Antibody mutations against a Vibrio DUF3024 protein

A tryptophan in the C-terminal loop, followed only by a final glycine, was the most distinctive residue of the site. The target was a DUF3024 domain-containing protein from Vibrio, possibly a single domain of it, and the binder was an antibody Fv. All structures and outcomes were computed, with binding judged from modelled complexes and never measured.

Target sequence: MPFSKFEHARYNKMLNTFIEELRPPANIRHELDIEGELTNQTIEIRESIARWDRPTEKQYRSVAKITYVRTQQCWRLYWMRASGKWEKYDAFYHLEQALEAVRKDQYGCFWG

Starting heavy and light chains: VH: EVQLVESGGGLVQPGGSLRLSCAASGFTIIVNNMHWVRQAPGKGLEWVAGIRLLIGRTYYADSVKGRFTISADTSKNTAYLQMNSLRAEDTAVYYCARRGDFQRNDFGYWGQGTLVTVSS VL: DIQMTQSPSSLSASVGDRVTITCRASQDDEYDLAWYQQKPGKAPKLLISWEDKLLSGVPSRFSGSGSGTDFTLTISSLQPEDFATYYCQQSLGLPYTFGQGTKVEIK

The two are predicted to dock like this:
């Protein structure tokens, strides 16, 4: 069952606030920035990086995926392995907890 | 061409301090992760510390936590390792290293290394 | 922490020999293993990254394989310039850990 319009707006606001806290200063965003997108019941967080050899082109690095599982009423957090596969990190009852785990990055899975 | 050049190694007494530098060229350090990896004489490789400047996050091996501080100066495109309370077991060649291309957690670029000797 | 166990710790081989070095991770580390070559007095050099991808400028005689916890570096026809110590490294997460190394000596 997809998010209601109210649920989508609520979670999108939380995501945007979180992303703004992490974004680099405006003067370096052309080289490196952080983006978040809520699609259906999944949040994806990624870095956008200018190519060192072609600075007008961007590469994207997947950082985290957070999926709401309505039947279990939890948010499942995943991180991106070097192989390009999503690996389960943990599950949380509240989105705030999943976002905080990404911010803290205790094990270096997201930013390290 | 990506280049990393370490400096600041030398002989120091136990309990002393040194600051290592890693000057980077061919890329901007703020858009990448910078790391220090050390190798004791005749021994293998040990990851020591890493920094993700974008988010201000630093990471340390347990063996150096509380004694070493990794930092960087983006205006000089240089990373640093401040080593305090040095011990004999910290004797090693210290390499700075950059992670490989995007989406990889390996070290694709290494400096030549700088020797730190901790001896009475 | 993920422990990396390499074997053998050293070996001697002749030019032209096929050489294999193995690395076992203490946890499942599919597609997140790297291999390095280090010559005396030099920094390590990355040879193989995830999914056994050979880095640019690395001779095709080097190959990597494996899955789960067991990984192999193969040199199909050993050359005199391949005298070095080889390390595996897990890149699943911090702390990054290396195998203890395998010294390859040419007879």
């Amino acid at each position: 069952m997809p998010f209601s319009k109210f649920e989508h707006a609520r979670y999108n606001k939380m995501l945007n606030t979180f992303i703004e806290e992490l974004r680099p200063p405006a003067n370096i965003r052309h080289e490196l920035d952080i983006e978040g997108e809520l699609t259906n019941q999944t949040i994806e967080i990624r870095e956008s990086i200018a190519r060192w050899d072609r600075p007008t082109e961007k590469q994207y690095r997947s950082v985290a995926k957070i999926t709401y599982v309505r039947t279990q009423q939890c948010w499942r957090l995943y991180w991106m392995r070097a192989s390009g596969k999503w690996e389960k990190y943990d599950a949380f009852y509240h989105l705030e907890q999943a976002l905080e785990a990404v911010r803290k990055d205790q094990y270096g899975c997201f930013w390290g | 061409e990506v280049q990393l050049v370490e400096s600041g190694g030398g002989l120091v007494q136990p309990g002393g301090s040194l600051r290592l530098s890693c000057a980077a060229s061919g890329f901007t350090i703020i858009v990448n992760n910078m790391h220090w990896v050390r190798q004791a004489p005749g021994k293998g490789l040990e990851w020591v510390a890493g920094i993700r400047l974008l988010i201000g996050r630093t990471y340390y091996a347990d063996s150096v936590k509380g004694r070493f501080t990794i930092s960087a100066d983006t205006s000089k495109n240089t990373a640093y390792l401040q080593m305090n309370s040095l011990r004999a077991e910290d004797t090693a060649v210290y390499y700075c290293a950059r992670r490989g291309d995007f989406q990889r957690n390996d070290f694709g670029y290494w400096g030549q290394g700088t020797l730190v000797t901790v001896s009475s | 922490d993920i422990q990396m166990t390499q074997s053998p710790s050293s070996l001697s081989a002749s030019v032209g020999d096929r050489v294999t070095i193995t690395c076992r991770a203490s946890q499942d580390d599919e597609y997140d293993l790297a291999w390095y070559q280090q010559k005396p007095g030099k920094a390590p050099k990355l040879l193989i990254s995830w999914e056994d991808k050979l880095l640019s400028g690395v001779p095709s005689r080097f190959s990597g394989s494996g899955s789960g916890t067991d990984f192999t570096l193969t040199i199909s026809s050993l050359q005199p310039e391949d005298f070095a110590t080889y390390y595996c490294q897990q890149s699943l997460g911090l702390p990054y850990t290396f195998g203890q190394g395998t010294k390859v000596e040419i007879k």

Numbering ran sequentially along each chain. The starting design, which could not be placed reliably on the target, served as the first running best.

Trial 1, heavy Y59D/R99Y with light D32V, was disfavored by the calculation. It put an acid in CDR-H2 and removed charges from CDR-H3 and CDR-L1. With the complex uncertain before and after, no contact could explain the result.

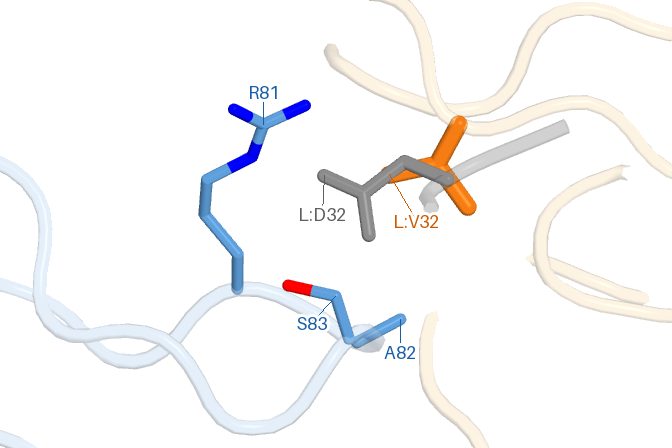
Light D32V near target Arg81, Ala82 and Ser83, with the old side chain gray, the new one orange and target residues blue. Each close-up shows one of several predicted models, with close polar atoms joined by dashes; the discussion ignores those that don't recur across predictions.

In trial 2, heavy L54K with light L94F/Y96D, the predicted effect was negative. CDR-H2 gained a positive charge, while CDR-L3 gained an acid and had its aromatic ring moved. The placement stayed unresolved, leaving the cause unknown.

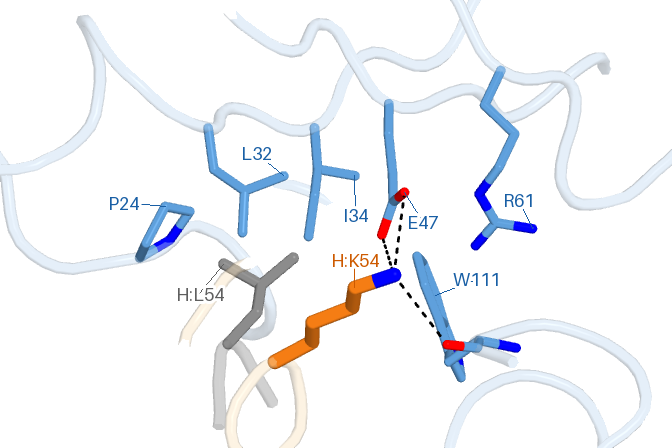
Heavy L54K with target Pro24, Leu32, Ile34, Glu47, Arg61 and Trp111.

Trial 3, heavy I55M with light Y31E/D32Q, left predicted binding about the same. A flexible methionine in CDR-H2 and an acid shifted along CDR-L1 yielded no dependable interface.

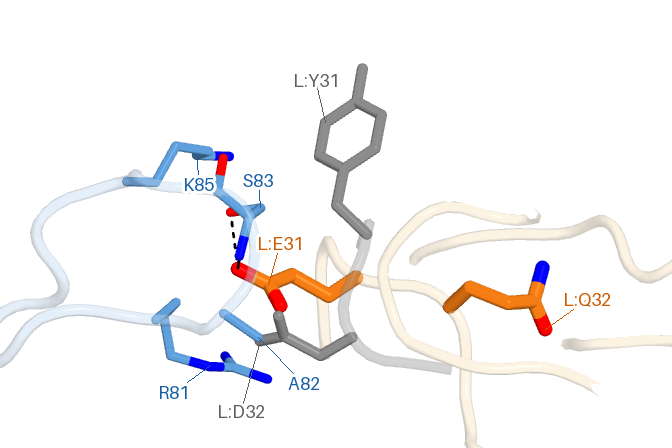
Light Y31E/D32Q with target Arg81, Ala82, Ser83 and Lys85.

Trial 4 made heavy I55L alone, and the calculation was indifferent. Leucine kept isoleucine's size and hydrophobicity, but without a trustworthy complex the tie revealed little about the position.

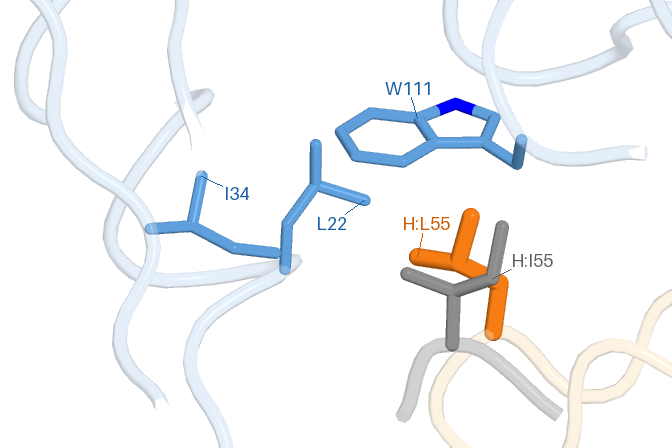
Heavy I55L with target Leu22, Ile34 and Trp111.

Trial 5, light D32E/E51Q, was expected to give a weaker binder. It lengthened an acid in CDR-L1 and neutralized one in CDR-L2. Again there were no reliable contacts to interpret, and the starting design remained the running best.

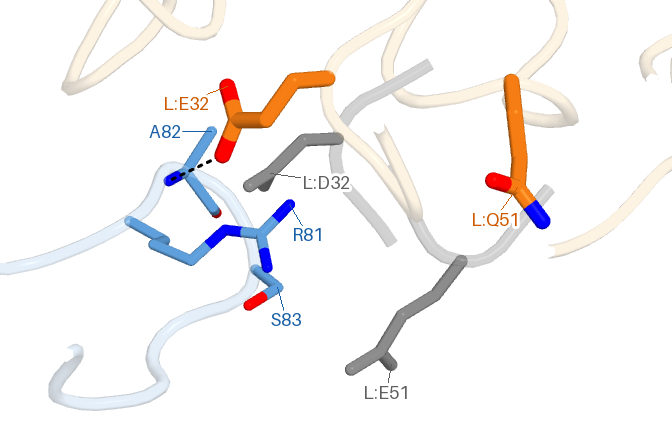
Light D32E/E51Q with target Arg81, Ala82 and Ser83.

Trial 6, light Y96W, was predicted to strengthen binding. The antibody now took up a defined position, with the new CDR-L3 tryptophan against target Gly112. Glycine has no side chain to shield its backbone, so a broad indole may have covered it better than the tyrosine could. This design became the running best.

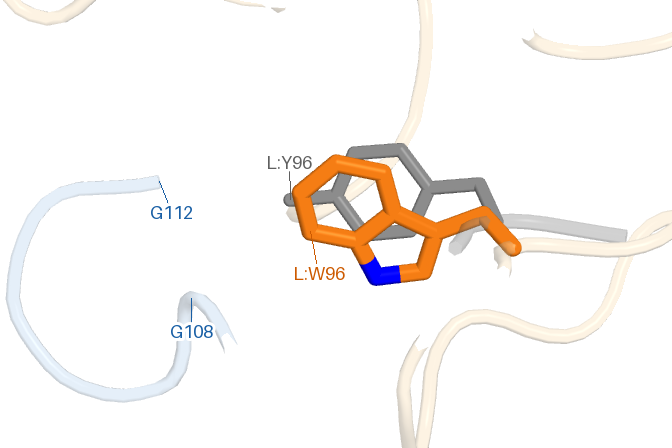
Light Y96W with target Gly108 and Gly112.

For trial 7, heavy V31G, the predicted effect was negative. The CDR-H1 valine had rested on target Leu32, and with glycine the whole placement became uncertain. Losing a hydrophobic contact, and perhaps loosening the loop, were plausible causes. The valine stayed.

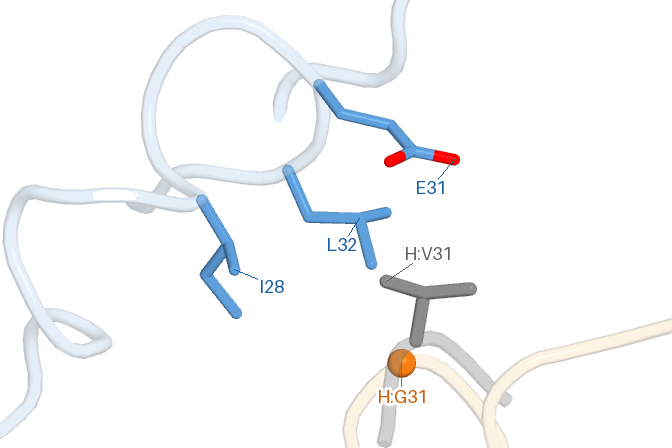
Heavy V31G with target Ile28, Glu31 and Leu32.

The calculation disfavored trial 8, heavy N33K/Y59N with light E30D. Heavy Asn33 had hydrogen-bonded to the backbone of target Gly112. Heavy Tyr59 had hydrogen-bonded to target Asp105 and lain against it, Gly108 and Gly112. Light Glu30 had formed salt bridges with target Arg81 and Lys85, though close to the like-charged Glu87. The mutant had no dependable placement, and any of these disruptions could have contributed.

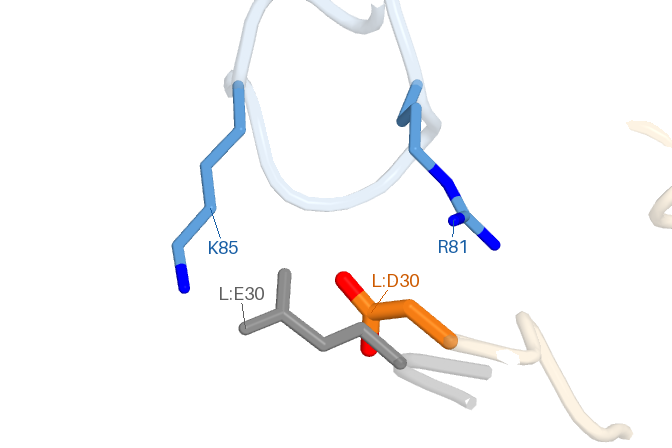
Light E30D with target Arg81 and Lys85.

Trial 9, heavy L54S/D101T with light G93R, was expected to be a much stronger binder. In CDR-H2, Leu54 had touched target Pro24, Leu32 and Ile34. Serine kept only Leu32, while neighboring heavy Ile55 took up Ile34. Heavy Thr101 made a backbone hydrogen bond to target Arg61, and light Arg93 lay against target Tyr107, both from positions previously without steady contact.

Heavy Arg52 and Tyr59 also gained hydrogen bonds to the backbones of target Trp111 and Gly112, respectively, although Tyr59 left Gly108. The smaller serine may have let CDR-H2 settle closer, but no mutation was tested alone. All three entered the running best.

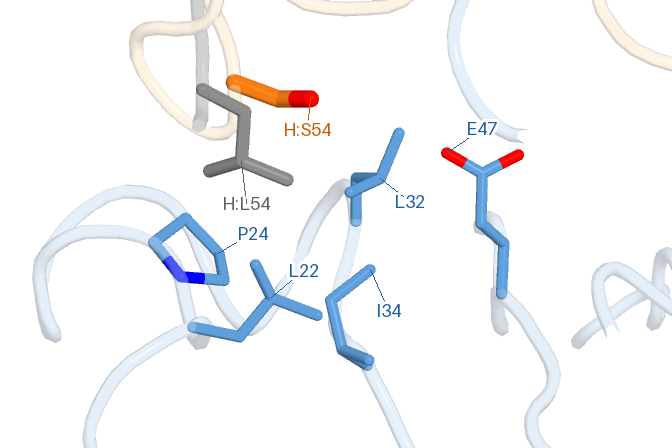
Heavy L54S with target Leu22, Pro24, Leu32, Ile34 and Glu47.

Trial 10, heavy R52Y/T101V with light D32Y, was predicted to weaken binding greatly. Heavy Arg52 had formed a salt bridge with target Glu47, and light Asp32 another with target Arg81. The tyrosines hydrogen-bonded to and packed against those partners but could not pair charges, which probably mattered. The bond from heavy 52 to the target Trp111 backbone also vanished. Heavy Val101 gave up target Arg61 for Ile49, which heavy Phe102 no longer touched.

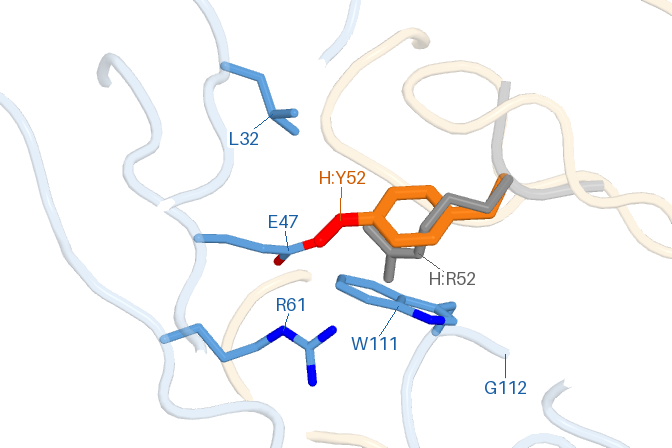
Heavy R52Y with target Leu32, Glu47, Arg61, Trp111 and Gly112.

Trial 11, heavy R52Y/R104H with light D32E, was strongly disfavored, and the complex could no longer be modelled reliably. Besides replacing Arg52, it removed heavy Arg104, which had hydrogen-bonded to the backbones of target Gly108 and Cys109 despite lying near the positive Arg61. Keeping an acid at light 32 was not enough to rescue this combination.

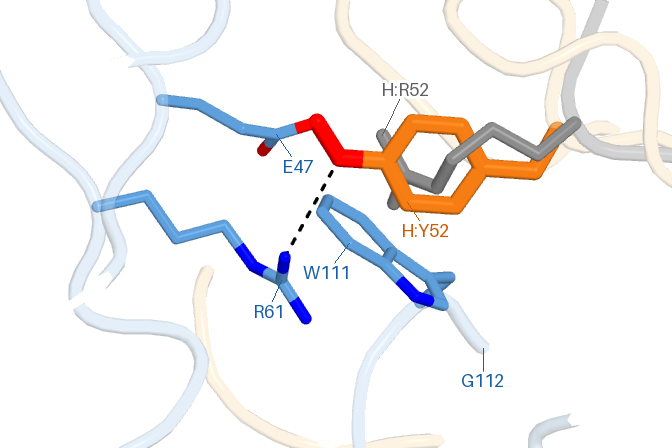
Heavy R52Y with target Glu47, Arg61, Trp111 and Gly112.

The predicted effect of trial 12, heavy V31L/R57V with light L94V, was positive. Heavy Leu31 covered target Glu31 and Leu32, as valine had. Heavy 57 lost its hydrogen bond to the target Lys104 backbone and now only grazed Arg103, Lys104 and Trp111. Light Val94 kept the backbone pairing and packing with target Tyr107 but released Gly108, which heavy Tyr59 regained.

Removing an arginine near basic target residues may have helped, though the contacts did not clearly explain the gain. All three mutations were carried forward.

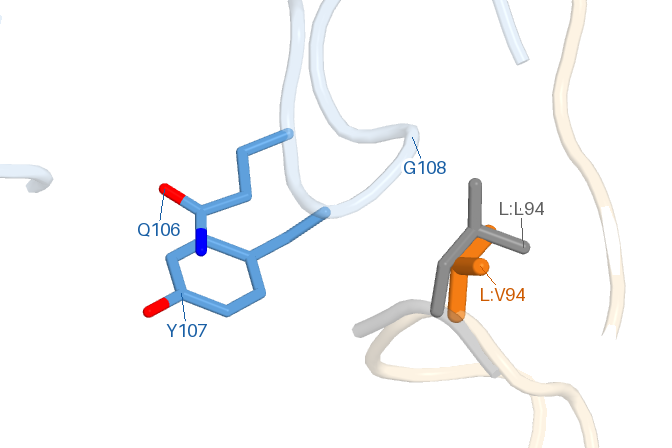
Light L94V with target Gln106, Tyr107 and Gly108.

Trial 13, heavy V57I with light Y31S, made little difference to predicted binding. The longer isoleucine reached target Trp111, while light 31 remained at the fringe near target Arg81. The extra packing brought no evident net benefit, and neither mutation was kept.

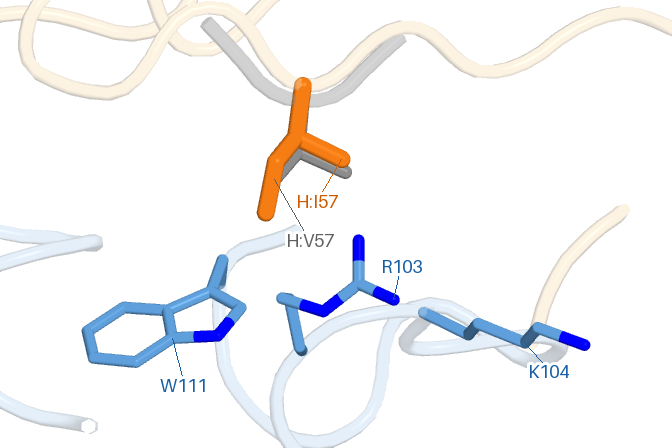
Heavy V57I with target Arg103, Lys104 and Trp111.

The calculation favored trial 14, heavy T28K with light Y31I. Threonine in CDR-H1 had made no steady contact, whereas the long, positive lysine lay along the target's helical Glu31 and formed a salt bridge with it. Light Ile31 only brushed target Arg81, like the tyrosine before it, and light Glu51 gained contact with target Ser83. The salt bridge was the likeliest explanation, though it was not isolated. Both mutations joined the running best.

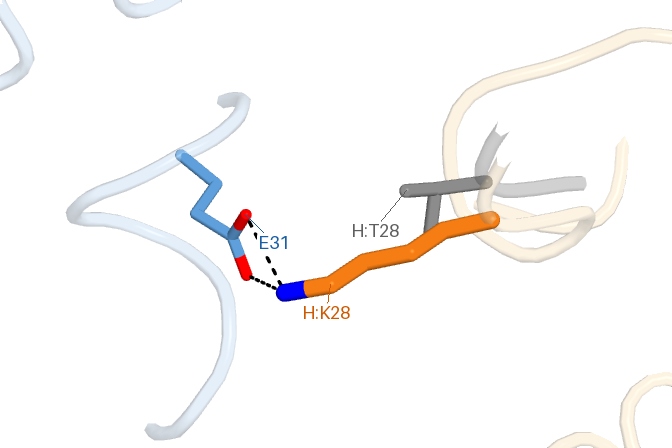
Heavy T28K with target Glu31.

Trial 15, heavy I55A with light D32Y/R93P, was expected to be a far weaker binder. Heavy Ile55 had spanned target Leu22, Ile34 and Trp111, but alanine reached only the tryptophan. Light Tyr32 traded the salt bridge with target Arg81 for packing on Ser83, and light Pro93 scarcely met target Tyr107. Light Leu92 also left Arg81. A new salt bridge from light Glu30 to Arg81 apparently could not offset these losses.

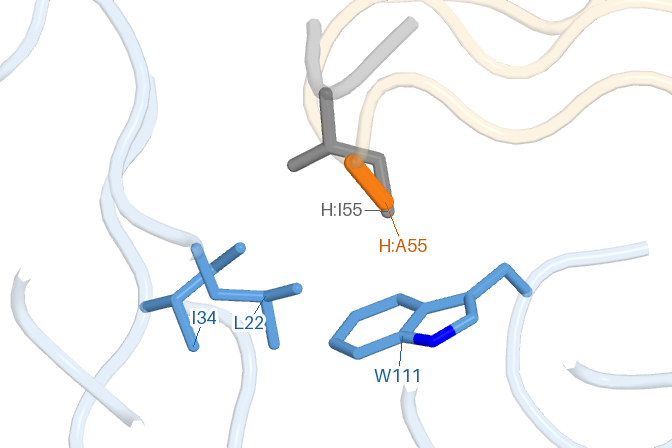
Heavy I55A with target Leu22, Ile34 and Trp111.

In trial 16, heavy Q103T with light E30D, the predicted effect was roughly neutral. Heavy Thr103 packed against target Arg61 and light Asp30 made a backbone hydrogen bond to target Arg81, where their predecessors had made only glancing contact. Light Glu51 lost target Ser83. These modest changes may have cancelled, and the running best stood.

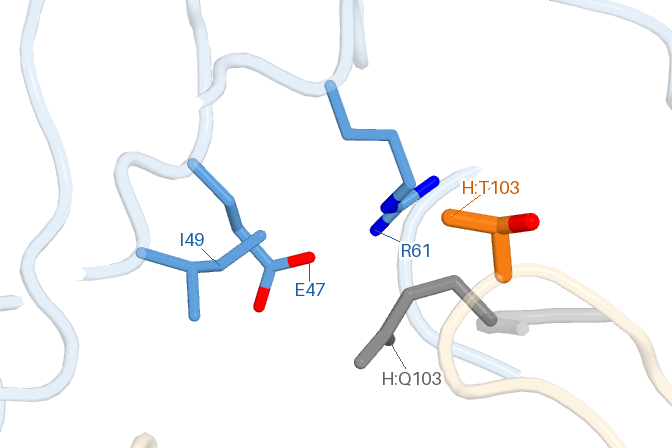
Heavy Q103T with target Glu47, Ile49 and Arg61.

Trial 17, heavy N33M/R52P with light W50H, was predicted to weaken binding sharply. Methionine touched target Gly112 but could not reproduce the asparagine's hydrogen bonds to the Trp111 and Gly112 backbones. Proline stayed against target Trp111 but gave up the Glu47 salt bridge, and may have distorted CDR-H2, since heavy Ile55 lost target Leu22 and heavy Tyr59 lost Gly112. The smaller light His50 hardly reached target Ala82, where tryptophan had packed.

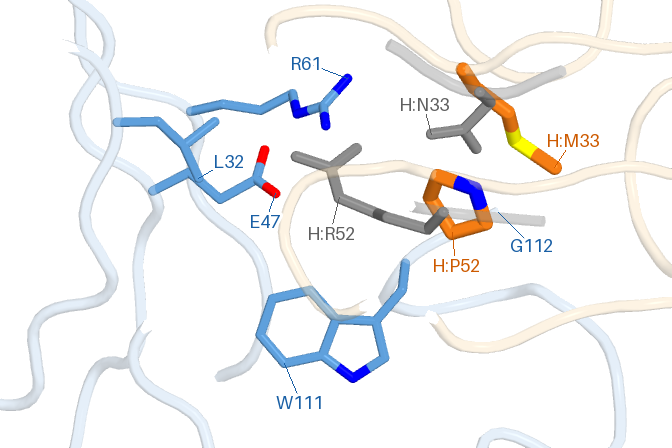
Heavy R52P/N33M with target Leu32, Glu47, Arg61, Trp111 and Gly112.

The best design overall came from trial 14 and carried heavy T28K/V31L/L54S/R57V/D101T and light Y31I/G93R/L94V/Y96W. Its interface was modelled with confidence, and it was expected to be a far stronger binder than the starting design.

Final heavy and light chains: VH: EVQLVESGGGLVQPGGSLRLSCAASGFKIILNNMHWVRQAPGKGLEWVAGIRLSIGVTYYADSVKGRFTISADTSKNTAYLQMNSLRAEDTAVYYCARRGTFQRNDFGYWGQGTLVTVSS VL: DIQMTQSPSSLSASVGDRVTITCRASQDDEIDLAWYQQKPGKAPKLLISWEDKLLSGVPSRFSGSGSGTDFTLTISSLQPEDFATYYCQQSLRVPWTFGQGTKVEIK

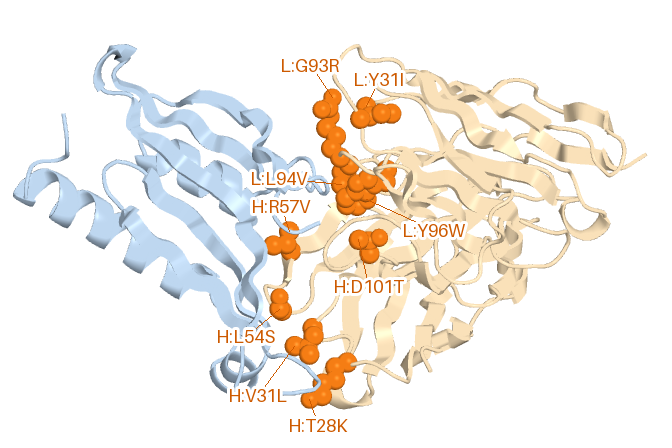
The final complex, with the target pale blue, the binder pale orange and side chains that differ from the start as orange spheres.

The predictions favored a binder that enclosed the target's C-terminal loop. Tryptophan at light 96 covered Gly112, heavy Asn33 and Tyr59 supplied hydrogen bonds to the loop's backbone, and light Arg93 and Val94 lay against Tyr107. The neighboring hydrophobic surface suited aliphatic side chains, with heavy Ile55 across target Leu22, Ile34 and Trp111, and heavy Leu31 on target Leu32, while a small serine served at heavy 54. Around these, the favored design paired opposite charges: heavy Arg52 with target Glu47, heavy Lys28 with target Glu31, and light Asp32 with target Arg81.

The calculation argued against glycine at heavy 31 and against combinations that trimmed heavy Ile55 to alanine or replaced heavy Asn33, Arg52 or Tyr59. Once the complex was well defined, combinations replacing light Asp32 were also disfavored, and extra contacts from heavy 57 and 103 brought no clear gain. Only light Trp96 and the value of a side chain at heavy 31 were supported by single mutations that shifted the prediction, so the other preferences remained inferences.